# Design review: a minibinder for immunity protein 50

The target is immunity protein 50 of a polymorphic toxin system from Bacillales. Its site consists of exposed strands, the loops beside them and a short stretch of helix.

Target sequence: MIDKLKELIEGSFLEDIYLTGFVGIENEPAEFYADDRFLYFEFSDRFIEFESIDQFSRLRITIVDLIRHEFELEEDMIPGKSRISQVVFKNPLADASMCFYNFEARESGVLCDALQINLSNGQNIFLDPSFLGINMGGLDVQDVWKDNLIDGIVPKKTYIDFAH

Starting binder, 79 residues: GKINLEYDGPPEEYEKFLEDAKKPTEAYRKKKAGEPVEFEEKEFTLRHYAPDGELRTVTFILSPDEVEIIVRPYDPENN

Backbone model:
């Protein structure tokens, strides 16, 4: 799996970031409700899917062709997806260094307890799966995740570079 | 992260958006219920505030299967 991630990321560029969810149109204001279990990074015609699994304790990272809509909808709601890269990234695309906490490579995907993405433009993105889903943010989100670790446990760091 | 949109523009434009969105919304519900429907894709762009007070430009693309939303920072020179 990690070799497939390298091939995808290094062979293309991040085109967008998607949230999956639903929209309530009959209410004012119109509202998009994200399914926080999922986050998608788009590369070419494919996606890196981040999923919060194991009762919001770990990330599963896979390569998929489609964004999932796996939730029950109320009568006044429509499934949807939200493109958010323009409000997430400060600058154009850059190379990335990723720090996986408690990395495990499986046939079904890459697993980790959290992920730090460090871009060559200086931006840091942390993915914490433990907020009833994935919380995406900067070093403040990383600090919260570290503060919530069980006393005496030091997570193992695995660094992987993705460069063009 | 949830995106809550708070419309802060002319009420007439929002009422028109809601009226124009009825056909795609009804078509989606009928299609999900297994009924035959005709459907025309519609695209709308509205100026919105986020609940945190930041102004954003939001585009809604309504299709038979889903709603696609594109969120951009508001640029007063181009919006």
């Amino acid at each position: 799996m990690i070799d497939k991630l390298k091939e995808l990321i290094e062979g293309s560029f991040l085109e967008d970031i998607y949230l999956t969810g639903f929209v309530g149109i009959e209410n004012e204001p119109a509202e998009f409700y994200a399914d926080d279990r999922f986050l998608y990074f788009e590369f070419s015609d494919r996606f890196i899917e981040f999923e919060s699994i194991d009762q919001f304790s770990r990330l599963r990272i896979t390569i998929v062709d489609l964004i999932r809509h796996e939730f029950e909808l109320e009568e006044d709601m429509i499934p949807g997806k939200s493109r958010i890269s323009q409000v997430v990234f400060k600058n154009p695309l850059a190379d990335a260094s990723m720090c996986f906490y408690n990395f495990e490579a499986r046939e079904s995907g890459v697993l980790c307890d959290a992920l730090q993405i460090n871009l060559s433009n200086g931006q840091n993105i942390f993915l914490d799966p433990s907020f009833l889903g994935i919380n995406m943010g900067g070093l403040d989100v990383q600090d919260v995740w570290k503060d919530n670790l069980i006393d005496g446990i030091v997570p193992k760091k695995t660094y992987i570079d993705f460069a063009h | 992260g949830k995106i809550n949109l708070e419309y802060d523009g002319p009420p007439e434009e929002y009422e028109k958006f809601l009226e124009d969105a009825k056909k795609p919304t009804e078509a989606y519900r009928k299609k999900k219920a297994g009924e035959p429907v005709e459907f025309e894709e519609k695209e709308f762009t509205l100026r919105h505030y986020a609940p945190d007070g930041e102004l954003r430009t939001v585009t809604f693309i309504l299709s038979p299967d889903e709603v696609e939303i594109i969120v951009r920072p508001y640029d007063p020179e181009n919006n």

All structures and binding effects described here come from computation, so experiments might give different answers.

In the starting design, the binder's third strand pairs with the target backbone from Pro79 to Arg83. The binder's N-terminal loop runs along target Ala30 and Phe32, and its first helix reaches target Ile78 and Pro79. Each variant is made from the running best, initially this design, and compared with it.

## The paired strand and its surroundings

Glu68Arg/Val71Arg is predicted to bind far worse. In the running best, binder Glu68 forms a salt bridge with target Arg83, and Val71, further along the third strand, rests against target Val87. The variant cannot be placed reliably. Repulsion from target Arg83 and a charge in a hydrophobic contact are both plausible causes.

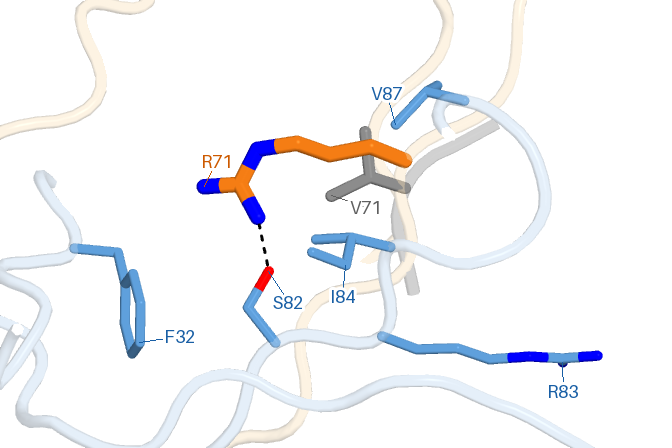
Val71Arg near target Phe32, Arg83 and Val87, with the old side chain gray, the new one orange and target residues blue. The close-ups each come from a single predicted structure, whose polar contacts are dashed; the text counts only contacts that most of the models share.

With Phe60Leu/Glu68Gln, predicted binding is essentially unchanged. Binder position 60, in the second strand, has no lasting target contact with either side chain. Gln68 gives up the salt bridge and only grazes target Lys81 and Arg83, while a few contacts shift elsewhere. That bridge therefore appears dispensable, although the variant is not kept.

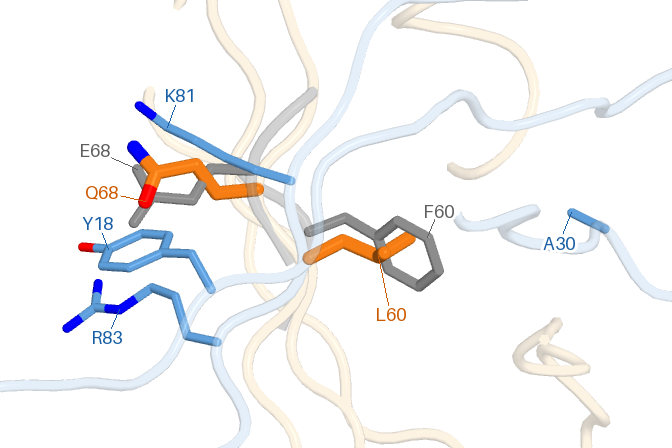
Glu68Gln and Phe60Leu, with target Tyr18, Ala30, Lys81 and Arg83.

Tyr7Phe/Glu66Asp is predicted to be harmless but no improvement. Binder loop residue 7 only brushes target Pro29, with or without its hydroxyl. On the third strand, the shorter Asp66 loses a hydrogen bond to target His69 and shifts its packing from target Lys81 to Pro79. It retains the salt bridge to Lys81, which may be the more important contact.

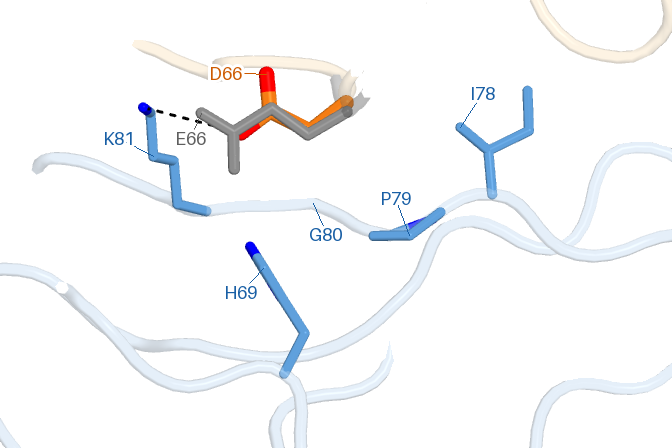
Glu66Asp beside target His69, Pro79 and Lys81.

Computed binding goes down sharply with Arg29Tyr/Ile69Asp. Arg29, on the binder helix, pairs with target Glu26 in the running best. Binder Ile69 sits against target Phe32 and Ser82, its backbone hydrogen-bonded to Lys81 and Arg83. No dependable complex emerges for the variant. Burying a carboxylate in the middle of the strand pairing is a likely cost, though the lost salt bridge may contribute.

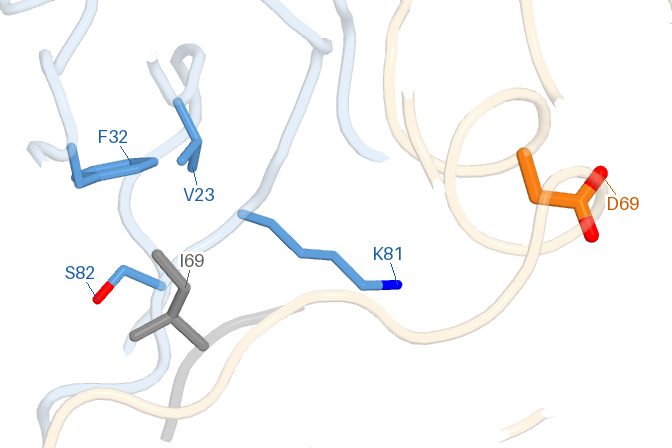
Ile69Asp overlaid on the earlier design's pose, among target Val23, Phe32 and Ser82.

Leu5Met/Ile69Gln also greatly reduces predicted binding. Binder Leu5 ordinarily holds target Ala30 through a backbone hydrogen bond, which methionine could in principle preserve. The variant's position on the target is uncertain, but suspicion falls on Gln69: even an uncharged amide may be too polar beside the ring of target Phe32.

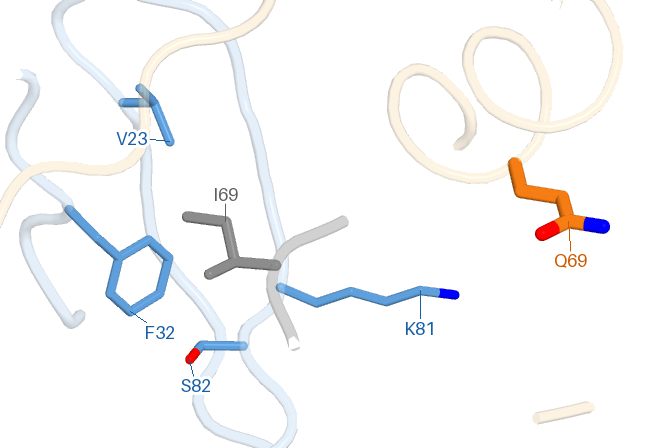
Ile69Gln superimposed on the earlier design's pose, with target Val23, Phe32 and Ser82.

For Phe60Tyr/Glu66Arg, the prediction is much weaker binding. Binder Phe60 has no steady partner on the target, whereas Glu66 engages target His69 and Lys81. The new contacts cannot be read with confidence. Since aspartate is tolerated at 66, reversing the charge next to Lys81 is a reasonable explanation, although Tyr60 could also disturb the binder's fold.

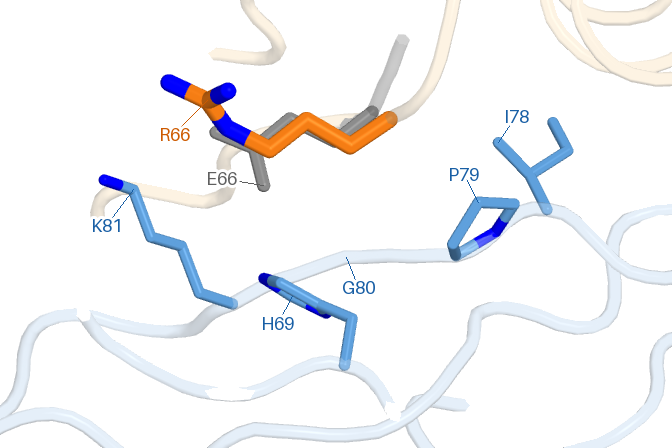
Glu66Arg with target His69, Pro79 and Lys81.

Lys2Ile/Pro73His is predicted to be harmful. In the starting design, still the running best, Lys2 in the N-terminal loop lightly touches target Phe32, Tyr33 and Ala34. Pro73, on the third strand, fits against target Gln86 and Val87. The variant has no well-defined placement. Losing proline's compact ring may matter, but the substitutions cannot be separated.

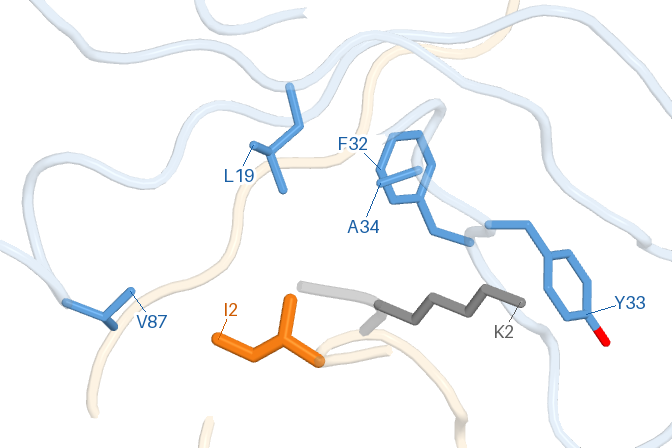
Lys2Ile laid onto the earlier design's pose, near target Phe32, Tyr33 and Ala34.

## The helix face and the middle of the strand

Ala21Leu/Thr25Ile improves predicted binding and becomes the running best. On the binder helix, Ala21 makes no steady contact and Thr25 scarcely reaches the target. Leu21 now meets target Ile25, and the binder's new Ile25 lies against target Ile25, Asp76, Met77 and Ile78. Binder Tyr28 also gains target Leu73, while Tyr14 loses target Glu28 and Ala30. Together, the larger hydrophobic side chains seem to fill a gap between helix and target.

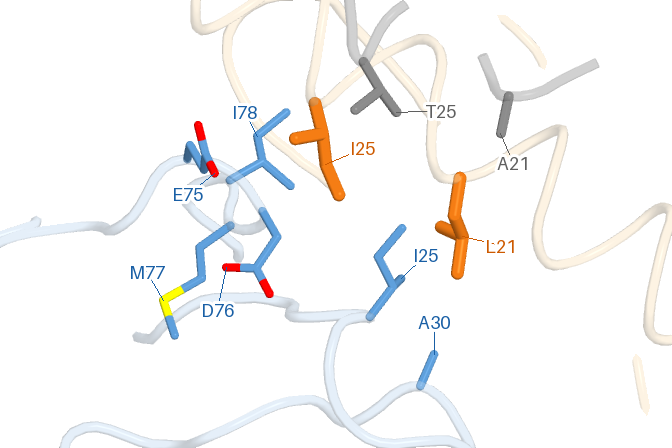
Binder Thr25Ile and Ala21Leu facing target Ile25, Asp76, Met77 and Ile78.

Asn4Tyr/Ile69Val leaves computed binding about level and is not carried forward. Binder loop position 4 loses a faint contact with target Glu31, and the neighbouring N-terminal residues change partners. Val69 preserves both the packing against target Phe32 and Ser82 and the backbone pairing. A slightly smaller side chain appears acceptable here if it stays nonpolar.

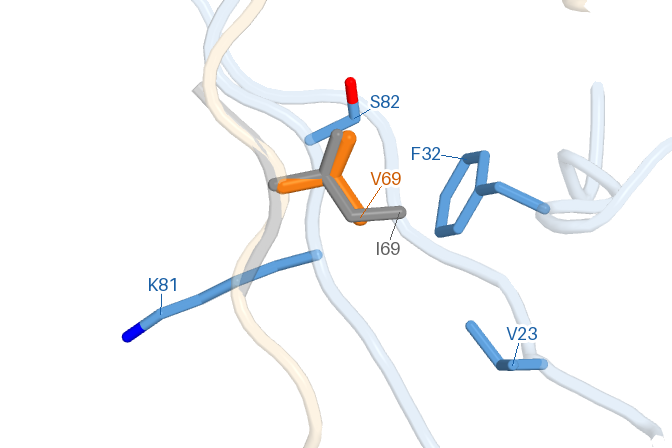
Ile69Val among target Val23, Phe32, Lys81 and Ser82.

Phe17Val/Ile69Asp is predicted to be very harmful. Phe17, on the binder helix, covers target Ala30 in the running best, and valine may be too short to do so. The variant yields no trustworthy arrangement to inspect. Every variant with a polar residue at binder position 69 shares this fate, which implicates that position even though none changes it alone.

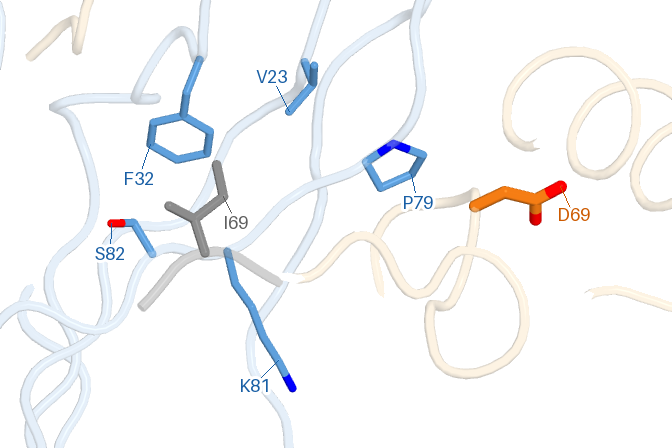
Ile69Asp placed on the earlier design's pose, with target Val23, Phe32, Pro79 and Ser82.

## Around target Val87 and along the binder helix

Computed binding goes up with Pro24Ala/Val71Leu, and both substitutions are kept. Leu71 holds the same backbone bond to target Arg83 and the same contact with Val87 as valine does. Binder position 24 still only skims target Ile78, and Tyr14 regains its hydrogen bond to the backbone of target Ala30. These contacts explain little. Removing a proline may steady the helix, or leucine may fill its space better.

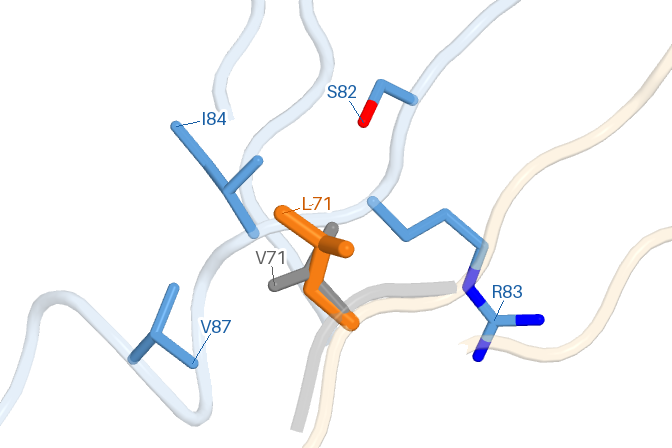
Val71Leu next to target Arg83, Ile84 and Val87.

Arg29Glu/Leu71Ile is predicted to bind better and takes over as the running best. Binder Arg29, by this stage paired with target Glu75, gives way to a glutamate with no stable contact. Ile71 maintains the contacts with target Arg83 and Val87. Elsewhere, binder Phe17 settles against target Ala30, and Glu66 loses its bond to target His69. Isoleucine's preference for strands may help, but neither substitution can take sole credit.

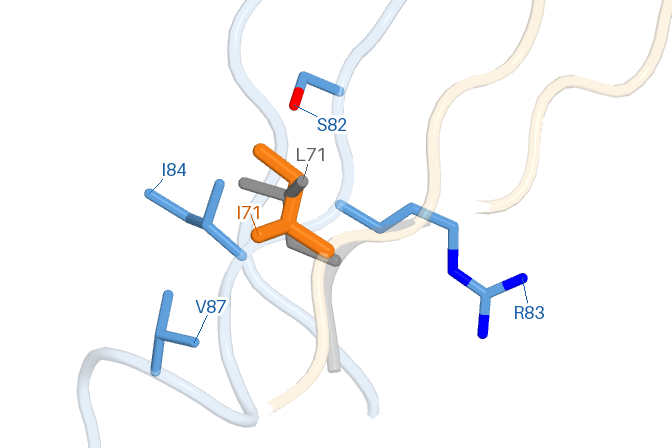
Leu71Ile next to target Ser82, Arg83, Ile84 and Val87.

With Leu21Met/Ile70Asp, predicted binding is reduced. Met21 reaches target Val23 and Ile25 just as leucine does. Asp70, on the third strand, adds a salt bridge to the existing contact with target Arg83. However, binder Arg72 now lies near that same positive residue, and packing is lost between binder Glu68 and target Arg83 and between binder Ile71 and target Val87. The new charge pair may not repay a less well seated strand.

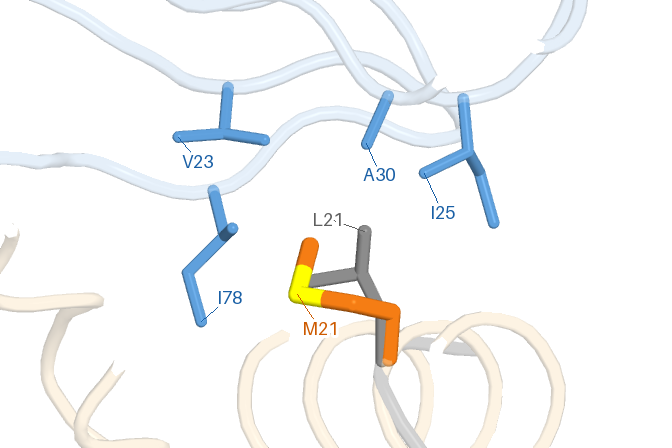
Leu21Met facing target Val23, Ile25, Ala30 and Ile78.

Arg72Ile/Pro73His brings a large drop in computed binding. In the running best, both of these third-strand residues lean on target Gln86. Ile72 hardly reaches it, His73 retains only target Val87, and binder Arg56 loses its own contact with Val87. Gains at binder Leu5 and Glu66 do not compensate, suggesting that coverage of the target helix matters.

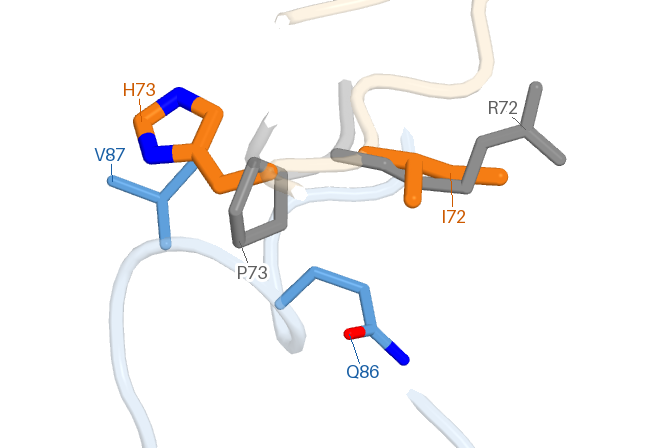
Pro73His and Arg72Ile with target Gln86 and Val87.

Ile25Tyr/Arg72Gln is predicted to bind worse. Binder Tyr25 adds a hydrogen bond to the backbone of target Asp76 but loses contact with Ile78. Binder Gln72 stays against target Gln86 and hydrogen-bonds to it. Exposed hydrogen bonds compete with water, so they may be worth less than the lost hydrophobic fit, though either substitution could be responsible.

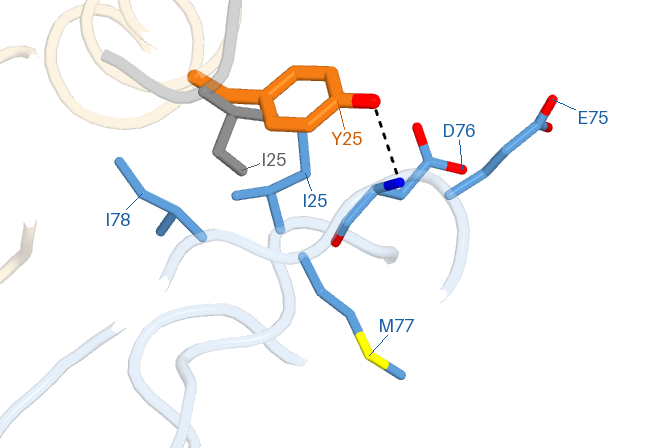
Binder Ile25Tyr with target Ile25, Asp76, Met77 and Ile78.

## The interface as a whole

The best design carries Ala21Leu/Pro24Ala/Thr25Ile/Arg29Glu/Val71Ile. It is predicted to bind far better than the start, with a confidently modelled interface.

Final sequence: GKINLEYDGPPEEYEKFLEDLKKAIEAYEKKKAGEPVEFEEKEFTLRHYAPDGELRTVTFILSPDEVEIIIRPYDPENN

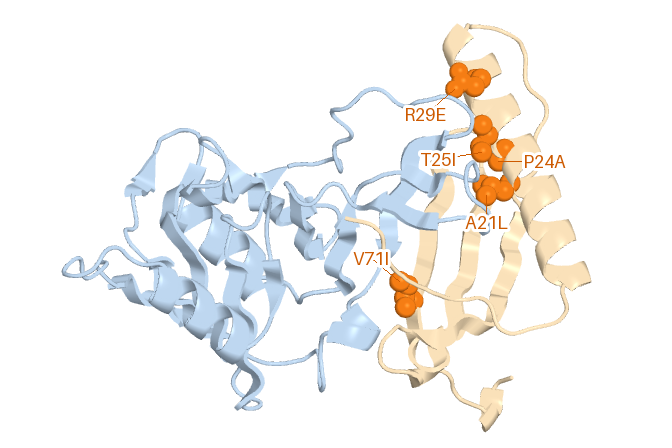
The final complex, with the target pale blue, the binder pale orange and side chains that differ from the start as orange spheres.

The predictions favor a binder strand that pairs with the target backbone through positions 67, 69 and 71, each carrying a nonpolar side chain. Valine at 67 meets target Val23 and Ile78, isoleucine or valine at 69 meets Phe32, and isoleucine or leucine at 71 meets Val87. They also favor an acidic residue at 66 beside target Lys81, and keeping binder Arg72 and Pro73 against the target helix. On the binder helix, the preferred combination is Leu21 and Ile25 over the patch formed by target Val23, Ile25 and Ile78, with alanine at 24.

The changes to avoid, each seen only alongside another substitution, are polar residues at binder position 69, arginine at 66 or 71, and histidine at 73. Added salt bridges and hydrogen bonds bring no predicted benefit in the variants that give up hydrophobic packing along the way.